Q: The target is the UPF0213 protein PA14_14150 from Pseudomonas aeruginosa.

Target sequence: MSEATAATAAIGKCWSVYLVRAENGALYCGISDDPLRRFDTHCSGKGARFFHSSPARALVYVEACASKGDALRRERAIKALSKRAKERLLVGVPVLREVGEPAI

Starting antibody Fv, with the heavy chain (HC) and light chain (LC) each numbered sequentially: VH: QVQLVQSGAEVKKPGASVKVSCKAFGYTFTNAVIHWVRQAPGQGLEWVGWINLLYGNINYAQKFQGRVTMTRDTSISTAYMELSRLRSDDTAVYYCARLEVTPTGYNYFGYWGQGTMVTVSS VL: DIQMTQSPSSVSASVGDRVTIACRASQSIEDDLNWYQQRPGKAPQLLIYAASTLQSGVPSRFSGSGSGTDFTLTINSLQPEDFATYYCQQSGSLPFTFGGGTKLEIK

Computed backbone of the complex, before any changes:
Amino acid sequence: MSEATAATAAIGKCWSVYLVRAENGALYCGISDDPLRRFDTHCSGKGARFFHSSPARALVYVEACASKGDALRRERAIKALSKRAKERLLVGVPVLREVGEPAI
Amino acid sequence: QVQLVQSGAEVKKPGASVKVSCKAFGYTFTNAVIHWVRQAPGQGLEWVGWINLLYGNINYAQKFQGRVTMTRDTSISTAYMELSRLRSDDTAVYYCARLEVTPTGYNYFGYWGQGTMVTVSS
Amino acid sequence: DIQMTQSPSSVSASVGDRVTIACRASQSIEDDLNWYQQRPGKAPQLLIYAASTLQSGVPSRFSGSGSGTDFTLTINSLQPEDFATYYCQQSGSLPFTFGGGTKLEIK
């Protein structure tokens, strides 16, 4: 519990690229300086249009970047990956938050 | 640079347990997964499982499910593999290895421990 | 589980020879294939990942090719340090699985 909570808190103040798993199994890629809050926005229905037909289920990947510009470049790179390649990025990274989990 | 250092060789009797350690040096904890791979004398490589050092989640090969336990101590950057109810065909060198993941999602074992010989004999 | 079949199990060759080693997966792994070299008494070391990408510091006489189910490691102009055992490994899904190995011996 404390390790996951600490890791979650450490993510929140720099630009990151993140992946969200939708209910249909698809992966959404975005950038944020607060990916946990952005994930909650996606879950509420006020986020990306991507989730209108398949709701957000889990925040499965966060990668901190040195700048917003680096995050944008990394986002483009990840979006160009096949689904299988995106799934490989998830090796060794636990699910960071699921829909309905309390905010930390 | 990253280095993995394992505990020393062990000789065990059938039915006993063994616990092998793997200490990581030059390591950041972000996205750190340690895999365990074994090699019986004169044989090939066999994947045993992995543990995430930061979060502690695990994945075991089905062959070892119920006999293997992987743990870690983040304060000393150390992973452990314990194998119970040992039998003679568990005699092998046990390696820890770090999985590297490229920016494009490819993965490989880039860093290996020196190996720990476990001998199970009557 | 994905079975990895490696051939030949051993090969005898001389310094300067060209050697090829085959690896076959029981189902498509696209290009998620790695090659390792293991010298006697040492841990394996990565040579090639993503079927054909040489790891930094690996001599250019090593090359990898293939995709899907059929893969080849080629060593051009063998050197004395190349006499070792070679393993392929699929990296596309768990459990990660290895070929049975190819021992390269001096003739």

A: Every structure and binding outcome here comes from prediction, with no measurement behind it.

Q: What does HC N57->E do?

A: Predicted binding is about the same, so the starting design remains the best design so far. The swap turns a neutral amide in CDR-H2 into a negative charge. Neither version can be placed reliably on the target, so there are no trustworthy contacts to compare.

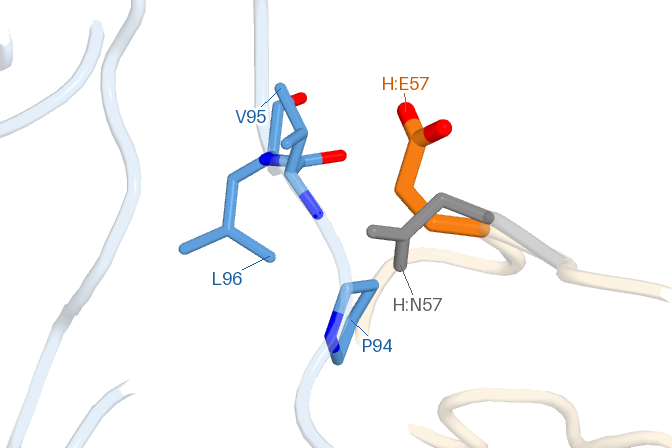
HC N57->E near target P94, V95 and L96, with the old binder laid onto the new pose, the old side chain gray, the new one orange and target residues blue. Each close-up shows one of several predicted models, with close polar atoms joined by dashes; some don't hold up in repeat predictions, and the text doesn't count them.

Q: How about LC D32->R?

A: It is expected to hurt, and is dropped. This reverses a charge in CDR-L1, from a short acid to a long base. That might be unwelcome near the target's arginines, but the pose is uncertain before and after, so repulsion is only a guess.

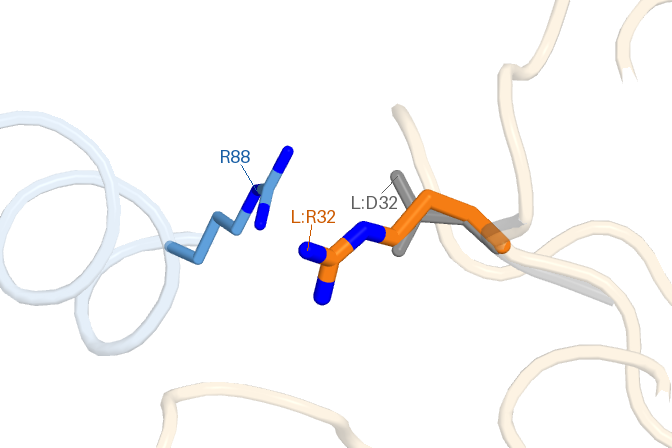
LC D32->R near target R88, with the old binder laid onto the new pose.

Q: And HC V101->F + HC T102->V?

A: Predicted binding is weaker than for the starting design, which stays. CDR-H3 gains a bulky ring at one position and loses a hydroxyl at the next, becoming more hydrophobic. With no dependable pose, contacts cannot explain the loss, and neither swap can be singled out.

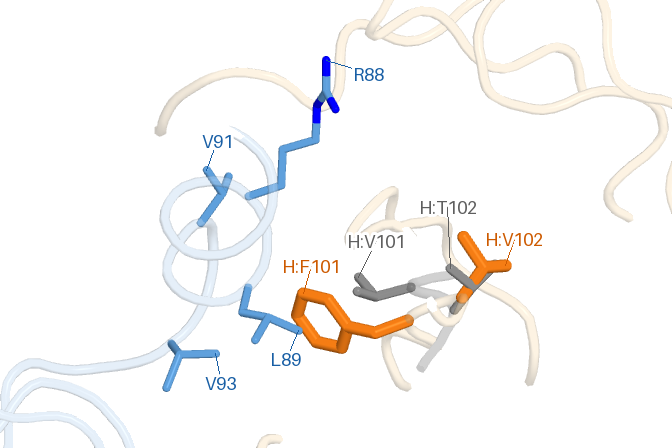
HC V101->F + HC T102->V with target R88, L89, V91 and V93.

Q: What happens with HC Y106->D + LC D32->W?

A: This variant is also expected to hurt, so neither swap is kept. CDR-H3 trades an aromatic ring for an acid, while CDR-L1 does the opposite. The binder's placement is still unresolved. Both variants that remove LC D32 fare worse, which hints that the acid is useful, though losing HC Y106 could matter just as much here.

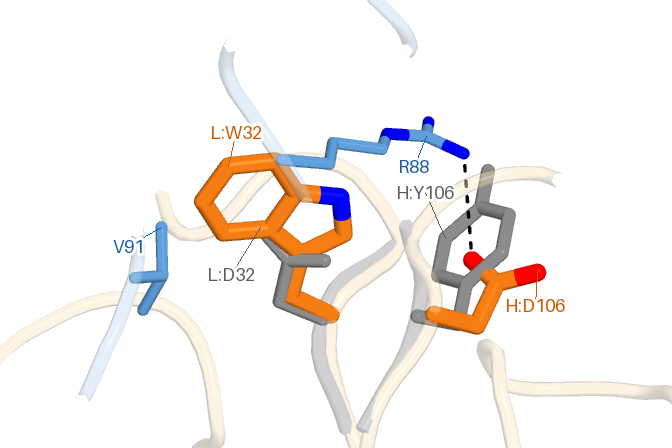
HC Y106->D + LC D32->W near target R88 and V91, with the old binder laid onto the new pose.

Q: What about LC E30->D?

A: Predicted binding is stronger, making this the best design so far. The CDR-L1 side chain keeps its negative charge and shortens by one carbon. Where the starting design has no settled pose, LC D30 now lies against target R84 and forms a salt bridge with it. An acid suits that helical arginine, although without reliable earlier contacts it is unclear why the shorter one does better.

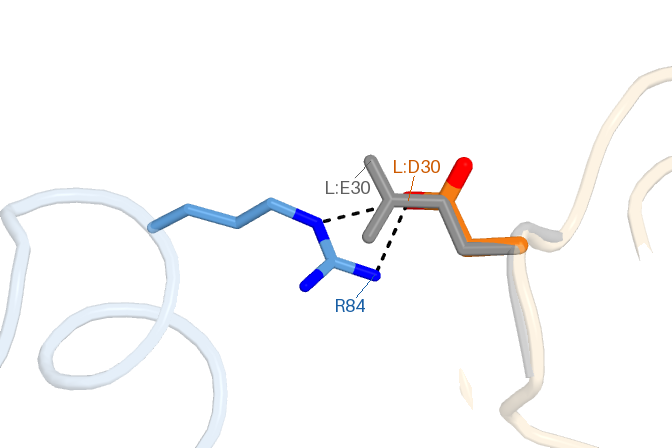
LC E30->D beside target R84, with the old binder laid onto the new pose.

Q: On that background, what does HC N52->F + LC G92->Y give?

A: Much stronger predicted binding, and both swaps carry forward. In CDR-H2, HC N52 rests on target P94, whereas the phenylalanine covers both P94 and L96. A nonpolar ring is a natural partner for proline and leucine. In CDR-L3, LC position 92 only grazes target V91, as either glycine or tyrosine.

Elsewhere, HC N31 gains contact with target A64 and a hydrogen bond to its backbone. HC V33 leaves target P94, LC F96 leaves target G92, and HC N57 loses a hydrogen bond to the backbone of target V95. The contacts suggest a role for the phenylalanine, but the two swaps arrive together and their effects cannot be separated.

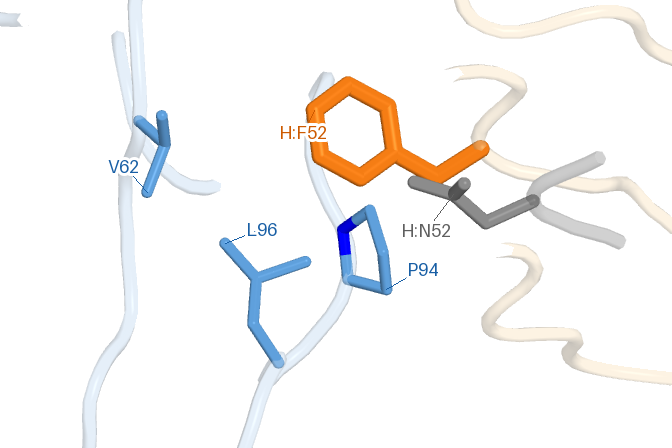
HC N52->F with target V62, P94 and L96.

Q: How does HC W50->L fare?

A: It is expected to help greatly, and gives a new best design so far. The CDR-H2 tryptophan sits against target P94, while the smaller leucine touches both P94 and G92 in the same target loop. The pose shifts, bringing HC H35 and LC L94 against target G92, with the histidine also hydrogen bonding to its backbone. A plausible reading is that removing bulk lets the loop settle closer while still meeting a hydrophobic surface.

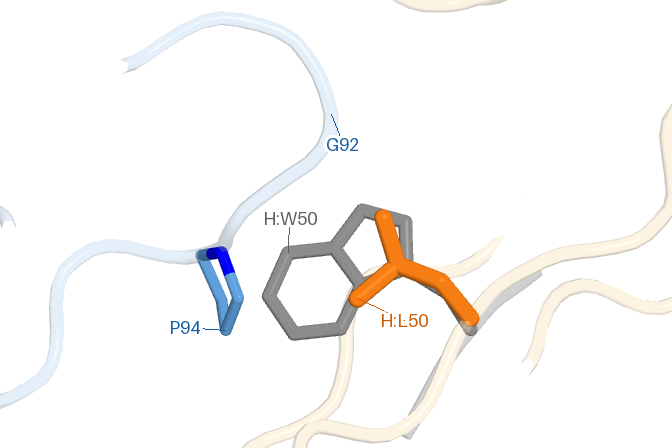
HC W50->L with target G92 and P94.

Q: What comes of HC N31->V + HC N57->S?

A: Predicted binding is essentially unchanged, so both asparagines stay. In CDR-H1, valine gives up the hydrogen bond to the backbone of target A64 and leans on target V62 and E63. Serine keeps the contacts of HC N57 with target P94 and L96, but loses the bond to the L96 backbone.

As the pose moves, HC V33 meets target V93 and HC V101 meets target L89. HC L50 and LC L94 slip off target G92, and LC D32 loses a salt bridge to target R84. The gains and losses may simply cancel.

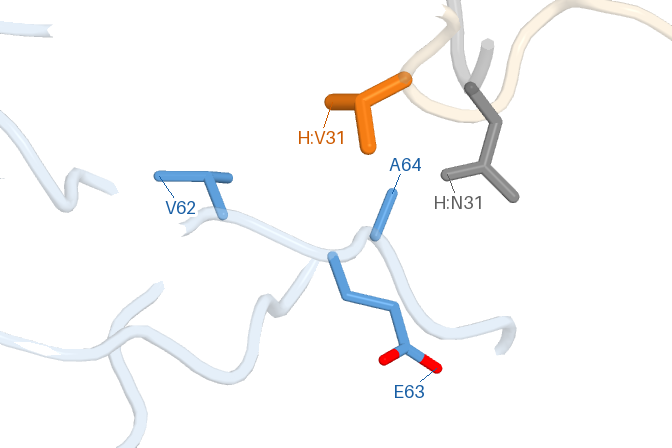
HC N31->V with target V62, E63 and A64.

Q: And HC N107->Q?

A: It is expected to make little difference, and is not adopted. The CDR-H3 asparagine only brushes target R88 and V91, while the longer glutamine hydrogen bonds to the backbone of target R88, L89 and G92. In the shifted pose, HC V33 touches target V93, HC F52 touches target V62 and LC D32 pairs with target R88, while LC L94 leaves target G92. The extra bonds bring no evident benefit, perhaps because they mostly replace bonds to water.

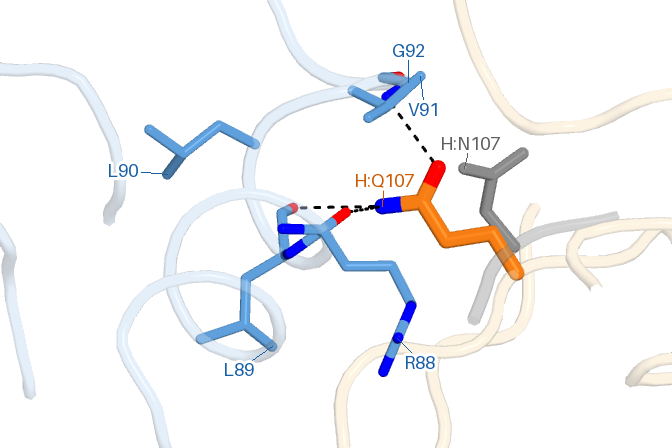
HC N107->Q with target R88, L89, L90, V91 and G92.

Q: What does LC S93->Q change?

A: Predicted binding stays level, and the best design so far keeps its serine. Either polar side chain at this CDR-L3 position makes only glancing contact with target V91. The pose adjusts, adding contacts from HC T28 to target A7 and HC V33 to target V93, plus a salt bridge from LC D32 to target R88. The backbone of HC P103 loses its hydrogen bond to target R74.

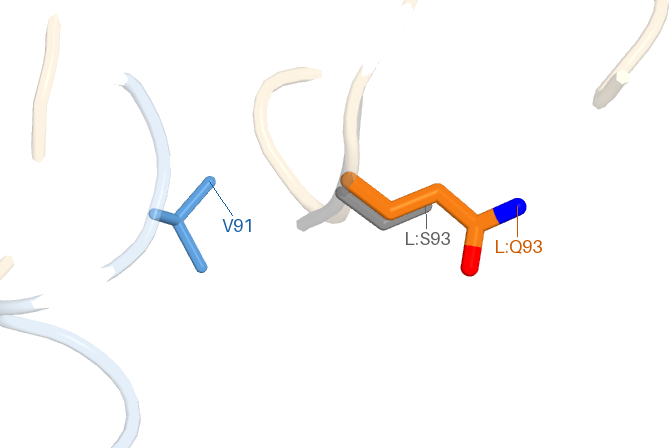
LC S93->Q beside target V91.

Q: What about HC N31->V + LC L94->Q?

A: The pair is expected neither to help nor to hurt, and is set aside. Valine rests against target A64, where the asparagine bonds to the backbone. In CDR-L3 the trade runs the other way, with leucine's contact on target G92 giving way to glutamine's hydrogen bonds to the backbone of target V91 and V93.

The binder also moves. HC T28 touches target A4 and bonds to its backbone, and HC V33 reaches target V93, but HC L50 loses target G92 and LC D32 loses its salt bridge to target R84. Both swapped positions seem tolerant of polar or nonpolar side chains, at least in this combination.

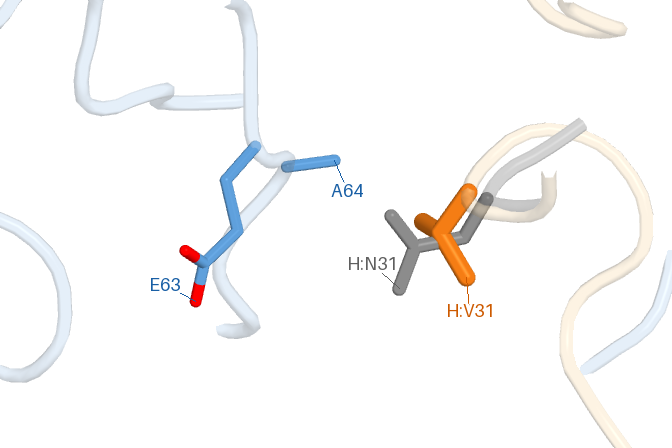
HC N31->V with target E63 and A64.

Q: How does HC V101->I + LC S93->Q turn out?

A: Predicted binding is stronger, and both swaps enter the best design so far. HC V101 hardly reaches target L89, while isoleucine, one carbon larger, nestles against that hydrophobic side chain. LC Q93 skims target V91 just as the serine does. The pose shifts, and HC L50 and LC L94 lose contact with target G92.

Since LC S93->Q alone is neutral on the same background, the isoleucine is the likely source of the gain, though a joint effect is possible. The earlier variant with phenylalanine here fares worse, so a modest increase in size may be what fits, but that variant has a second swap and an uncertain pose.

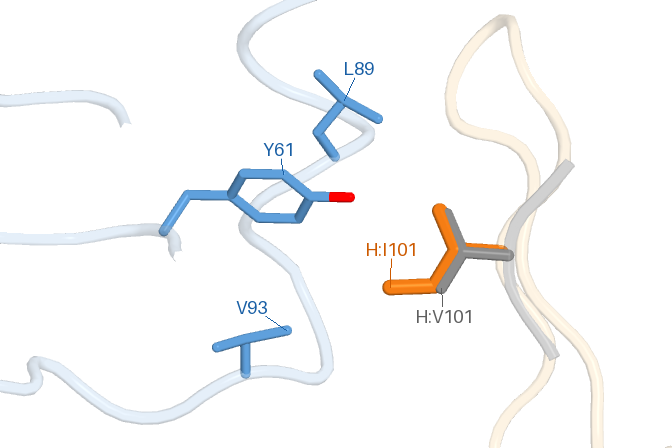
HC V101->I with target Y61, L89 and V93.

Q: What does LC L94->M do?

A: There is no appreciable change in predicted binding, so leucine stays. The leucine now only grazes target V91, while the longer, more flexible methionine lies on target G92. HC N31 trades its contact with target A64 for one with target E63 and a hydrogen bond to the backbone of target V62, and LC D31 gains a salt bridge to target R84. This again suggests that LC position 94 is permissive.

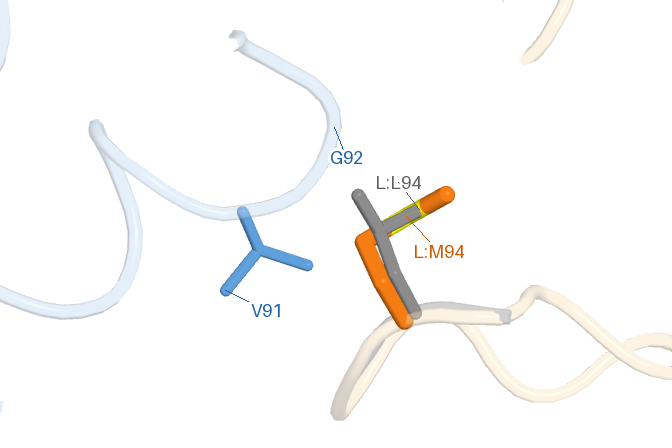
LC L94->M with target V91 and G92.

Q: And HC N57->Q + LC D30->E?

A: Predicted binding holds about steady, and neither swap is kept. Glutamine still lies on target P94 and L96 and bonds to the L96 backbone, but lacks the asparagine's bond to the backbone of target V95. Glutamate preserves the salt bridge to target R84 and also rests against it. HC T28 gains contacts with target A4, T5 and A6, while HC N31 leaves target A64 and HC Y55 leaves target L96.

This variant undoes the earlier LC E30->D at no net cost. It suggests that, with the rest of the interface established, either acid can serve there.

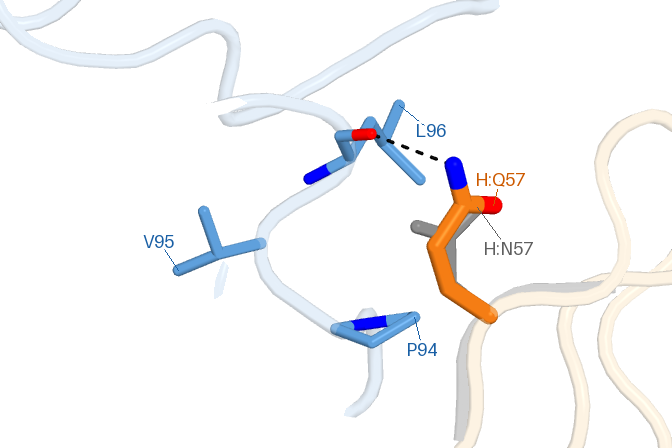
HC N57->Q with target P94, V95 and L96.

Q: What happens with HC L53->P?

A: It is expected to help, and is carried forward. Neither residue at this CDR-H2 position touches the target consistently, so direct contacts do not explain the gain. Elsewhere, HC V33 gains contact with target V93 and HC N31 stops resting on target A64. Proline restricts the backbone and might steady the loop carrying HC F52, Y55 and N57, but that is an inference.

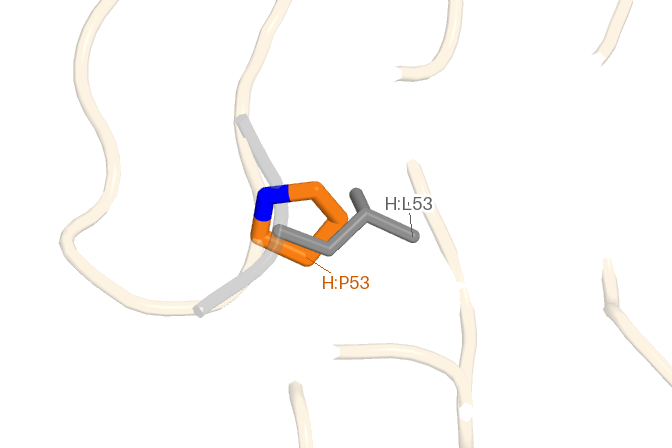
HC L53->P, with no target residue close enough to be drawn.

Q: Which design is best overall?

A: The one carrying HC W50->L + HC N52->F + HC L53->P + HC V101->I + LC E30->D + LC G92->Y + LC S93->Q. Its predicted binding is much stronger than that of the starting design, and its interface is modelled with confidence.

Its sequence: VH: QVQLVQSGAEVKKPGASVKVSCKAFGYTFTNAVIHWVRQAPGQGLEWVGLIFPLYGNINYAQKFQGRVTMTRDTSISTAYMELSRLRSDDTAVYYCARLEITPTGYNYFGYWGQGTMVTVSS VL: DIQMTQSPSSVSASVGDRVTIACRASQSIDDDLNWYQQRPGKAPQLLIYAASTLQSGVPSRFSGSGSGTDFTLTINSLQPEDFATYYCQQSYQLPFTFGGGTKLEIK

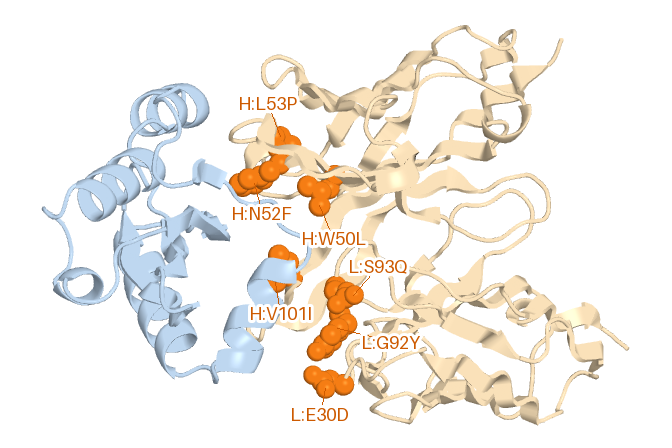
The whole final complex, with the target pale blue, the binder pale orange and side chains that differ from the start as orange spheres.

Q: What does this target want from a binder?

A: The predictions favor a fitted hydrophobic surface against the target stretch from V91 to L96. HC L50 and F52 cover target P94, HC F52 and Y55 cover target L96, and HC Y55 also reaches target L36. HC V33 meets target V93, while HC L99 and LC F96 close around target G92. Polar HC H35 and N57 supply hydrogen bonds to the backbone of this stretch, and proline is favored at HC position 53, away from direct contact.

In CDR-H3, they favor a medium aliphatic side chain, HC I101, against target L89. HC T104 rests on target L81 and HC Y106 on target R88, while the loop's backbone bonds to target R74 and R88. In CDR-L1, they favor acids at LC positions 30 and 31, facing target R84.

The predictions argue against bulky tryptophan at HC position 50 and arginine at LC position 32. They also disfavor HC V101->F + HC T102->V and HC Y106->D + LC D32->W, judged only as pairs on the starting design. Extra hydrogen bonds from HC position 107 or LC position 94 bring no expected gain, so the predictions point toward well-sized nonpolar side chains at the center, with acids facing the arginines at the edge.